# Mutating a minibinder against a HIT domain-containing protein

The target, a HIT domain-containing protein or one domain of it: MDCIFCREDGGDILWQDDTLRVVLADEHDYPGFCRVIWSQHVAEFSDLADAERDRMMRAVNAVERAMRRVLNPVKVNLASLGNQVPHVHWHVIPRFSNDAHFPLPIWAPRQRTVSEALLSQRRARATLLRDAVRGEIEQALA

The starting minibinder, 67 residues long: NKLEEAEQKAKELVDNGFEVMAGLILLKDENTGEYYYEKILKKYNEDKGEYTVYIIQFFLTEEEAKQ

Computed backbone of the complex, before any changes:
């Protein structure tokens, strides 16, 4: 199967178990951007069993809580999508009123350039995500 | 003053082996509307196998933020 999420991690792993993993996406404009990736190759969210969907959404919620605490964004965007990689995953994206696309989705045309000083500060904060995600997920999936 | 205190705290941490990860830049807390400066420092703790992190912040009054 030629699926990049089956062949590769999809980013720096922040947390993983048998069912799913949380990775830090390599998105220059969005330090702290995470994906929650289901471990098995399942194309659609509705193909998961009820308990599996519950588990995934508990993980997504835990990542959002960690992200809110660590980055203090004005909003967190949650998106499944999957047109390019049809393997169940959720994007968890920290949004700021001065980010590159606000108030538009990050896949829309860029609205502004964000300073490197601000991006560097957000990257530094994002280094705290591993411990925060672990704490939130272990509690949520216990 | 607040800036001098923050710089002195940062200097003490650097003298004790911490690395500056982000310098003092002006930020706005978008949930409270408050303006603040922040500096982030880290040091690897070999005994614990993890980083110790300090975040030094100081908040501005509305008058200070307008300057």
């Amino acid at each position: 199967m030629d699926c990049i999420f089956c062949r590769e991690d999809g980013g720096d792993i922040l947390w993983q178990d048998d069912t799913l993993r949380v990775v830090l996406a390599d998105e220059h404009d969005y330090p702290g951007f995470c994906r929650v990736i289901w471990s098995q190759h399942v194309a659609e969210f509705s193909d998961l069993a009820d308990a599996e969907r519950d588990r995934m959404m508990r993980a997504v919620n835990a990542v959002e809580r960690a992200m809110r605490r660590v980055l203090n964004p004005v909003k967190v965007n949650l998106a499944s999508l999957g047109n390019q990689v049809p393997h169940v995953h959720w994007h968890v994206i920290p949004r700021f009123s001065n980010d590159a696309h606000f108030p538009l989705p990050i896949w829309a045309p860029r609205q502004r350039t964000v300073s490197e000083a601000l991006l560097s500060q957000r990257r530094a904060r994002a280094t705290l995500l591993r411990d925060a995600v672990r704490g939130e997920i272990e509690q949520a999936l216990a | 003053n607040k800036l001098e205190e923050a710089e002195q705290k940062a200097k003490e941490l650097v003298d004790n082996g911490f690395e500056v990860m982000a310098g003092l830049i002006l930020l706005k807390d978008e949930n409270t509307g408050e303006y603040y400066y922040e500096k982030i420092l880290k040091k690897y703790n070999e005994d614990k196998g993890e980083y110790t992190v300090y975040i030094i912040q100081f908040f501005l009054t509305e008058e200070e933020a307008k300057q």

The site had two parts. A target helix presented Ala117, Leu118, Ser120, Gln121, Ala124, Arg125, Thr127 and Leu128 to the binder's strands, which met it mostly with aliphatic side chains. Nearby, target Asn72, Pro73, Val74, Phe96 and Ser97 formed a patch made largely of loops, where binder Asp29, Glu30 and Asn31 made hydrogen bonds.

Every structure and binding outcome here came from computation rather than experiment. Each mutant was built from and compared with the best design up to that point, called the reference.

## 1. Ala10Arg/Ala22Val

Binder Ala10, in the first helix, had no steady contact with the target, while Ala22, in the first strand, rested against target Gln121. Taken as a whole, this mutant was predicted to bind more tightly than the starting design, and it became the reference.

Arg10 made no lasting contact, and Val22 stayed on Gln121. Binder Met21 gained a contact with target Ala124, while binder Ile40 lost one with target Arg125. Valine suits strands and offers more packing surface than alanine, but neither mutation was tested alone, so the credit could not be assigned.

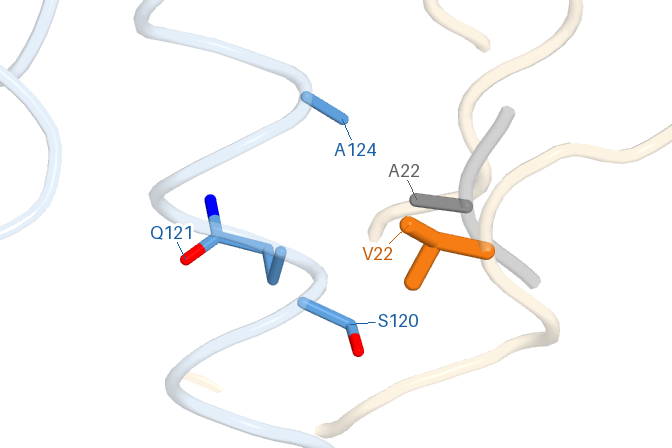
Ala22Val beside target Ser120, Gln121 and Ala124, with the old side chain in gray, the new one in orange and target residues in blue. Only one of the repeated predictions is pictured each time, with dashes for its possible hydrogen bonds; the discussion ignores those that don't recur across predictions.

## 2. Glu38Gly

Binder Glu38, in the third strand, formed a hydrogen bond with target Gln121 and a salt bridge with target Arg125. In the model, Glu38Gly seemed highly unfavorable to binding.

The mutant could not be placed reliably on the target. Glycine has no side chain to make either interaction and also tends to loosen strands, so both effects may have contributed.

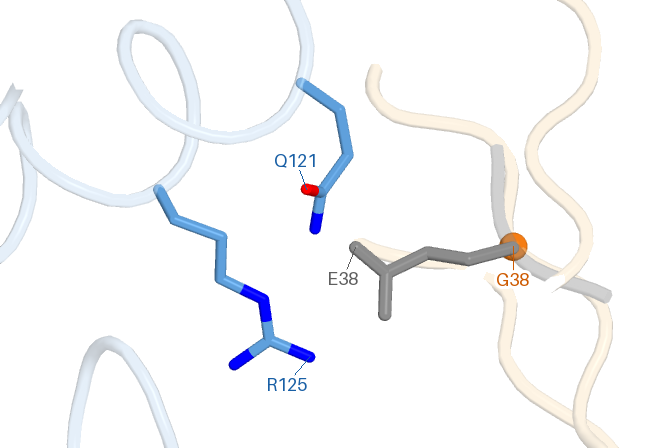
Glu38Gly laid onto the reference pose, with target Gln121 and Arg125.

## 3. Glu30Asp/Asn31Gln

In a binder loop, Glu30 lay against target Val74 and Ser97 and hydrogen-bonded to both the backbone and side chain of Ser97. Its neighbor Asn31 bonded to target Asn72 and the backbone of Pro73. The computed effect of Glu30Asp/Asn31Gln was a reduction in binding.

No dependable bound structure emerged. Both mutations kept the functional group, but one shortened the side chain by a carbon and the other lengthened it. The hydrogen bonds probably required a particular reach at one or both positions.

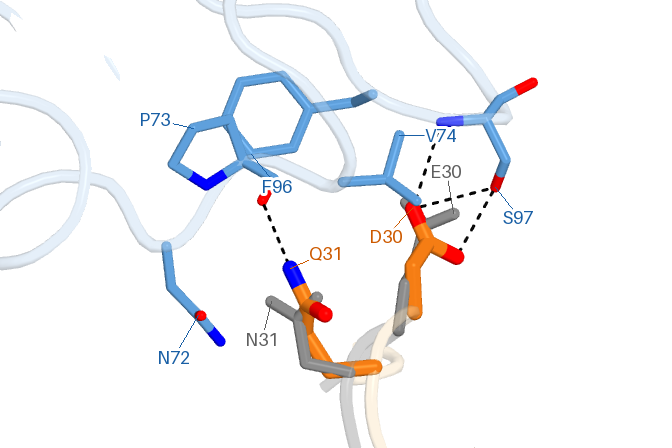
Glu30Asp/Asn31Gln with target Asn72, Pro73, Val74, Phe96 and Ser97.

## 4. Leu27Tyr

Binder Leu27, in the second strand, sat against target Gln121. The Leu27Tyr mutant, built from the reference, was predicted to be much the weaker binder.

Its position on the target was uncertain. A large ring with a polar tip may have fitted poorly in the space leucine had occupied.

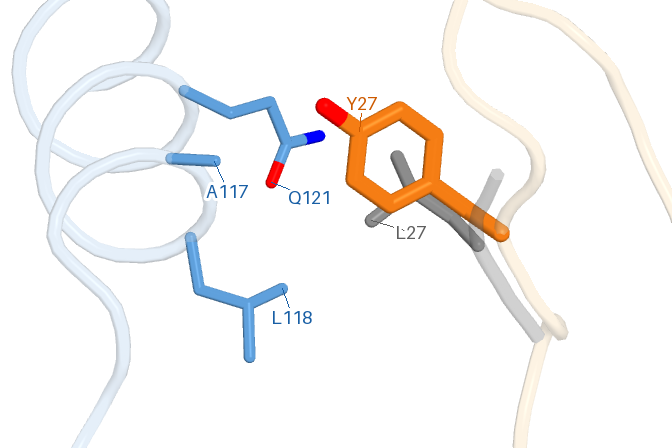
Leu27Tyr with target Ala117, Leu118 and Gln121.

## 5. Ile55Arg

Binder Ile55, in the fourth strand, leaned on target Arg125. Taken alone, Ile55Arg was expected to make binding far less tight.

The model found no convincing complex. Isoleucine can pack along the hydrocarbon stem of an arginine, whereas a second arginine probably brought repulsion and an awkwardly buried charge.

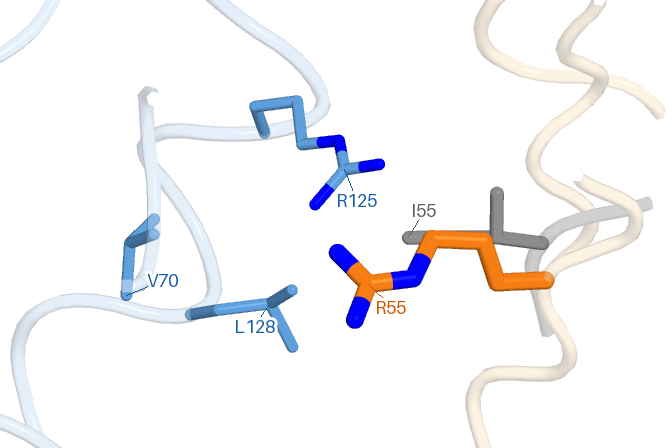
Ile55Arg laid onto the reference pose, with target Val70, Arg125 and Leu128.

## 6. Leu27Ser

This mutation put a small polar residue in place of binder Leu27, which touched target Gln121. Placed in the reference, Leu27Ser appeared very unfavorable to predicted binding.

There was no trustworthy arrangement to inspect. Serine likely left a gap and removed hydrophobic surface. Together with the tyrosine result, this suggested that size, nonpolar character or both mattered here.

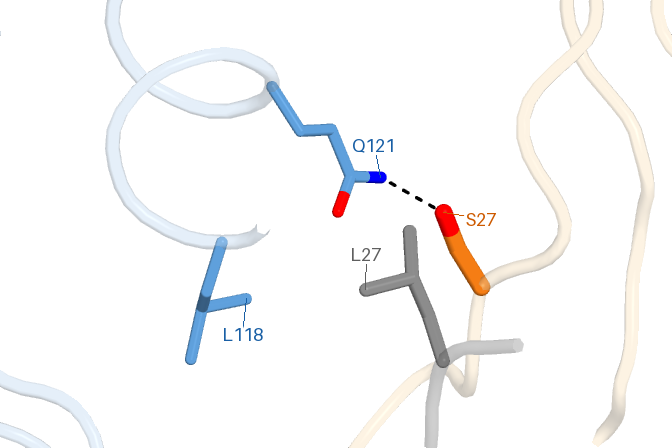
Leu27Ser with target Leu118 and Gln121.

## 7. Glu30Trp

Tryptophan replaced binder Glu30, the loop residue that touched target Val74 and hydrogen-bonded to Ser97. Judged against the reference, the modelled effect was a large reduction in binding.

The binding mode was left unresolved. An indole cannot accept hydrogen bonds as a carboxylate does, so the links to Ser97 were probably lost, and its bulk may have added crowding.

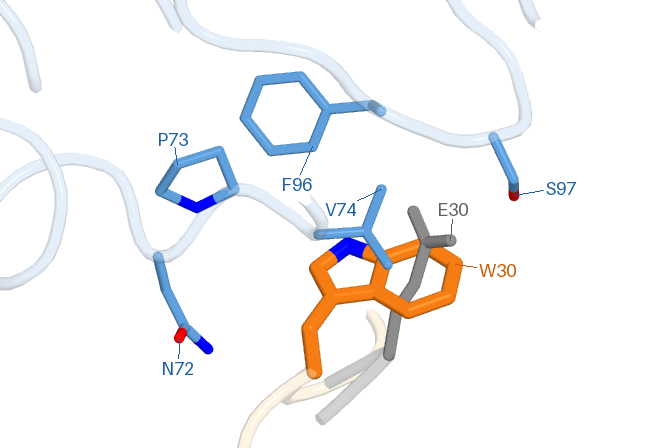
Glu30Trp laid onto the reference pose, with target Asn72, Pro73, Val74, Phe96 and Ser97.

## 8. Glu30Leu/Asn31Leu

Two leucines replaced binder Glu30, which contacted target Val74 and Ser97, and binder Asn31, which bonded to target Asn72 and Pro73. The resulting mutant was computed to be a far weaker binder than the reference.

It had no well-defined place on the target. Leucine side chains make no hydrogen bonds, and covering the target's polar groups without offering them partners was probably costly.

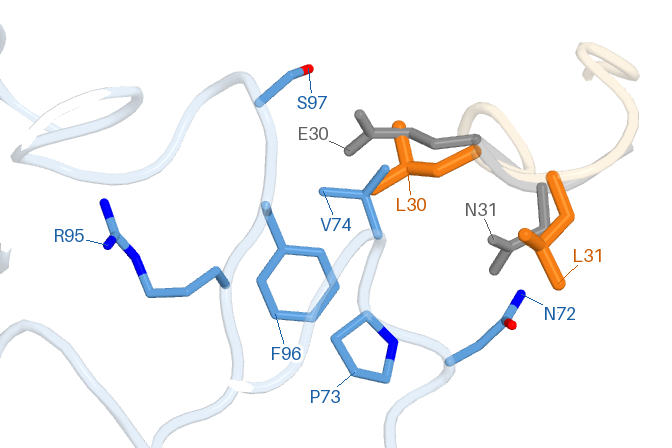
Glu30Leu/Asn31Leu laid onto the reference pose, with target Asn72, Pro73, Val74, Arg95, Phe96 and Ser97.

## 9. Glu30Leu

Here binder Asn31 was kept, and only Glu30, the partner of target Val74 and Ser97, became leucine. Taken alone, this mutation gave a design predicted to bind much less tightly than the reference.

Again the complex was uncertain. Replacing the glutamate was enough for a large loss, which suggested that nonpolar packing could not stand in for its hydrogen bonds. The separate contribution of Asn31 remained unknown.

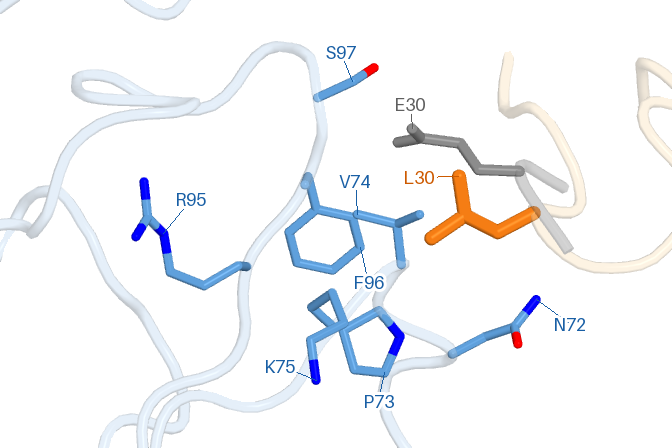
Glu30Leu laid onto the reference pose, with target Asn72 through Lys75 and Arg95 through Ser97.

## 10. Val53Pro

Binder Val53, in the fourth strand, made a hydrophobic contact with target Leu128. Placed in the reference, Val53Pro seemed unfavorable to computed binding.

Pro53 still touched Leu128, so the contacts did not explain the loss. Proline lacks a backbone amide hydrogen and restricts the chain's geometry, which may have disturbed the strand.

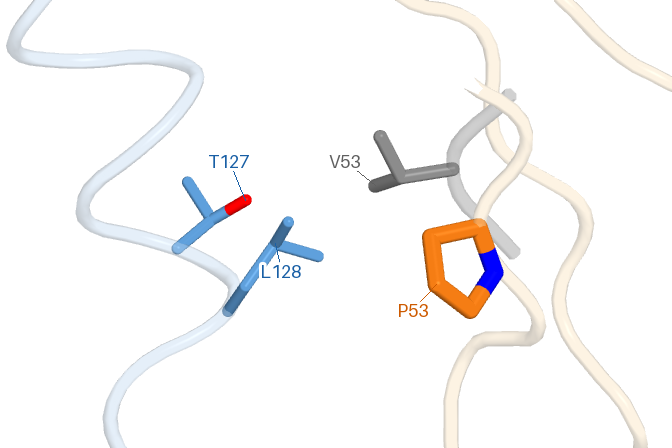
Val53Pro with target Thr127 and Leu128.

## 11. Gly17Asp

Binder Gly17 lay in a loop and had no persistent target contact. The predicted effect of Gly17Asp on binding was an improvement, and this mutant became the reference.

Asp17 did not engage the target either, but binder Ile40 regained its contact with target Arg125. The benefit was probably indirect, perhaps arising from a less flexible loop or from the added negative charge.

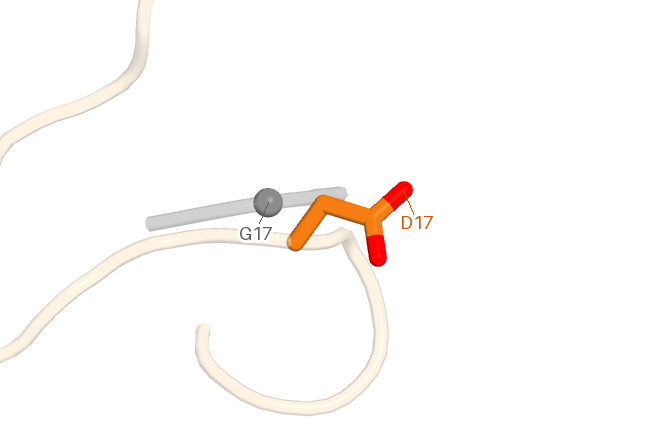
Gly17Asp, with no target residue close enough to be drawn.

## 12. Leu27Val

Binder Leu27, still against target Gln121, was exchanged for valine, which is also aliphatic but one carbon smaller. Built from the new reference, this mutant was predicted to be by far the weaker binder.

The model could not position it with confidence. Hydrophobicity alone was apparently insufficient, and valine may have been too short to fill the space beside the target helix.

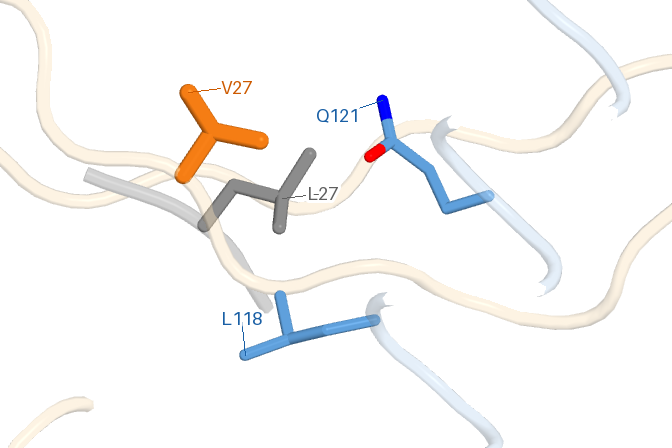
Leu27Val laid onto the reference pose, with target Leu118 and Gln121.

## 13. Glu30Ile

Isoleucine took the place of binder Glu30 opposite target Val74 and Ser97. On its own, Glu30Ile was expected to loosen binding greatly.

No credible bound structure resulted. As with tryptophan and leucine, the simplest inference was that the position needed a side chain able to accept hydrogen bonds from Ser97.

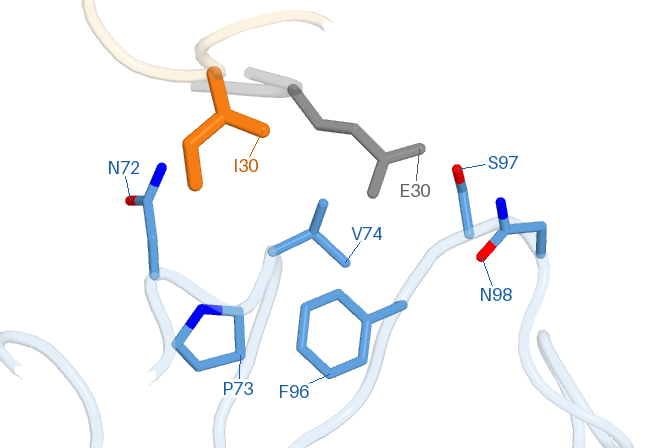
Glu30Ile with target Asn72, Pro73, Val74, Phe96, Ser97 and Asn98.

## 14. Lys39Val

Binder Lys39, in the third strand, made no steady contact with the target. In the model, Lys39Val seemed strongly favorable to binding, and it was carried forward into the reference.

Val39 had no regular target partner either, so contacts did not account for the gain. Side chains alternate between the faces of a strand, and this one lay between the binder's interface residues Glu38 and Ile40. Valine's preference for strands may have helped hold both in place.

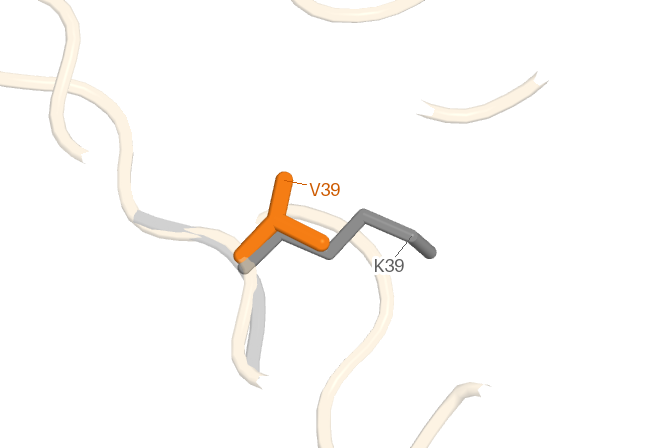
Lys39Val, with no target residue near enough to show.

## 15. Phe59Ile

Binder Phe59, in the fourth strand, had no lasting target contact. Judged against the reference, the computed effect of Phe59Ile was about neutral, and the mutation was not kept.

Ile59 likewise stayed out of the interface. The position seemed to tolerate either hydrophobic side chain.

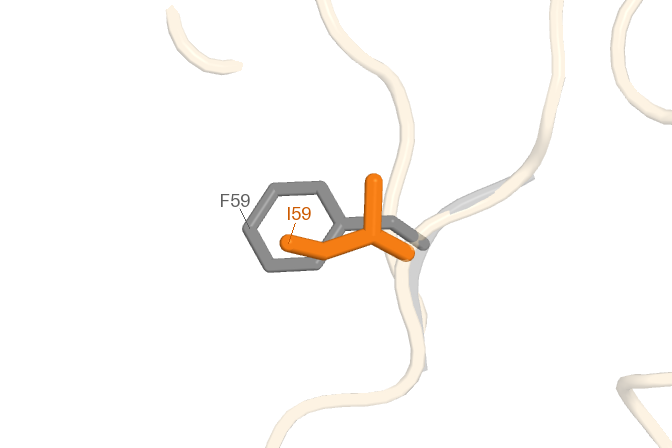
Phe59Ile, with no target residue within drawing distance.

## 16. Leu24Ile

Binder Leu24 sat in a loop without a steady partner on the target. The Leu24Ile mutant was predicted to be neither clearly stronger nor weaker than the reference, so leucine stayed.

Ile24 gained no contact. Exchanging isomers at this position probably changed little of the surface presented to the target.

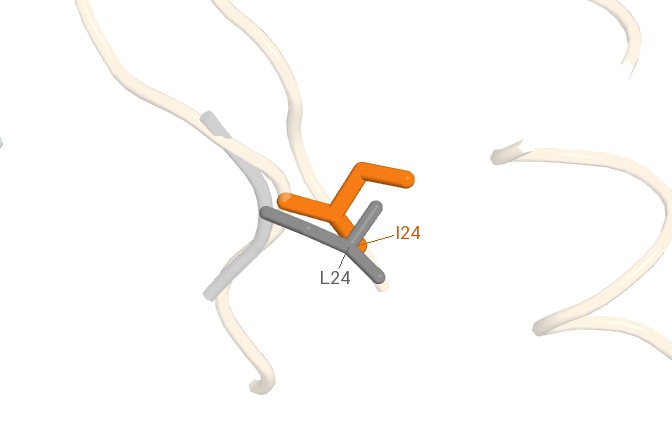
Leu24Ile, with no target residue close enough to appear.

## 17. Lys42Glu

Binder Lys42, in the third strand, did not consistently touch the target. Taken alone, its replacement by glutamate was predicted to make binding far less tight.

No reliable complex was obtained, and the old contacts offered no explanation. Reversing the charge may have upset interactions within the binder or its longer-range electrostatics with the target.

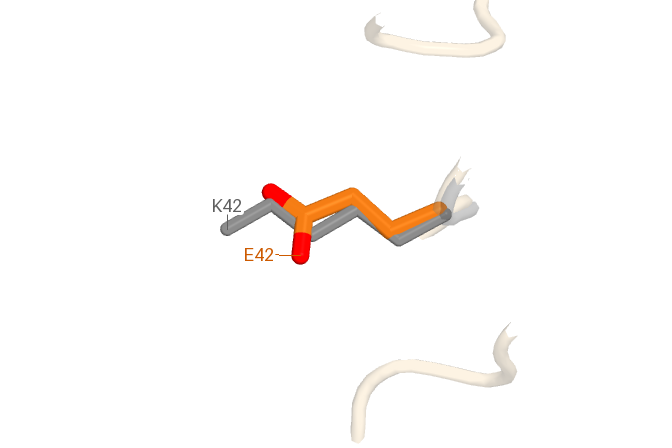
Lys42Glu laid onto the reference pose, with no target residue near enough to be drawn.

## 18. Leu27Ile

Binder Leu27, resting on target Gln121, was changed to its isomer isoleucine. Placed in the reference, Leu27Ile seemed favorable to modelled binding, and it was kept.

Ile27 touched the same residue, so the difference was not one of partners. Isoleucine retains leucine's volume while branching at the beta carbon, a shape that suits strands. Valine shares that branching but fared badly, so the gain plausibly required the full volume as well.

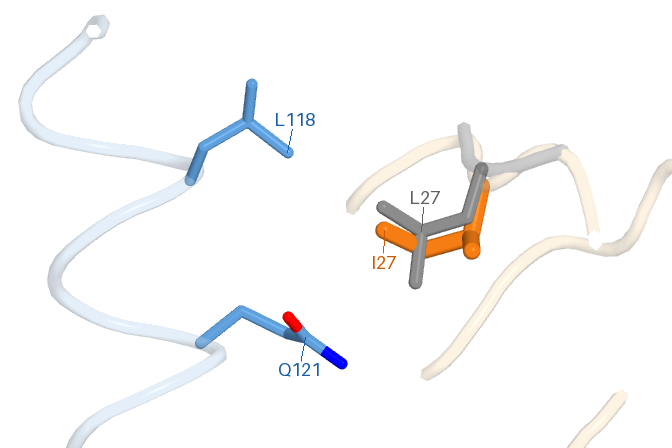
Leu27Ile with target Leu118 and Gln121.

## The final design

The best design overall was mutant 18, carrying Ala10Arg/Gly17Asp/Ala22Val/Leu27Ile/Lys39Val. It was predicted to bind far better than the starting design, and its interface was modelled with confidence.

Its sequence: NKLEEAEQKRKELVDNDFEVMVGLILIKDENTGEYYYEVILKKYNEDKGEYTVYIIQFFLTEEEAKQ

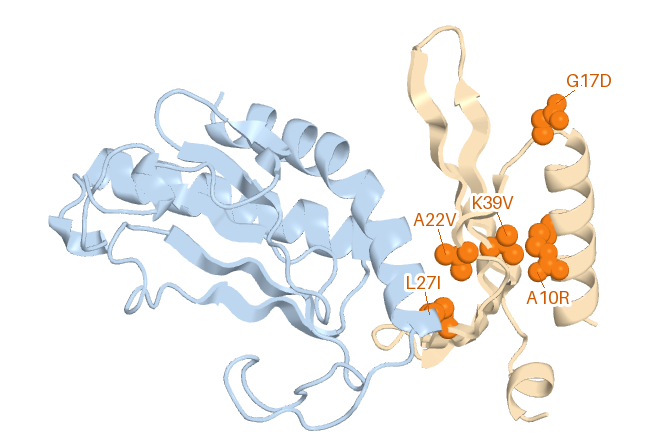
The whole final complex, with the target in pale blue, the binder in pale orange and the side chains that differ from the start as orange spheres.

## What this target wants from a binder

Along the target helix, the predictions favored a closely fitted nonpolar surface. Binder Val22 and Ile27 met target Gln121, and binder Ile25 covered Ala117, Leu118 and Gln121. Farther along, binder Met21 touched target Ala124, Ile40 touched Ala124 and Arg125, Val53 touched Leu128, and Ile55 touched Arg125 and Leu128. Binder position 27 was selective, with isoleucine preferred to leucine and both far ahead of valine, serine and tyrosine.

The predictions also favored keeping two polar anchors. Binder Glu38 paired with target Gln121 and Arg125. At the loop patch, binder Glu30 bonded to target Ser97, flanked by Asp29 bonding to Asn72 and Asn31 bonding to Asn72 and the Pro73 backbone.

The binder changes to avoid were hydrophobic residues at 30, the paired change of length at 30 and 31, glycine at 38, proline at 53 and arginine at 55. Positions without steady target contacts mattered too: the predictions favored aspartate at 17, strongly favored valine at 39, and strongly preferred lysine to glutamate at 42.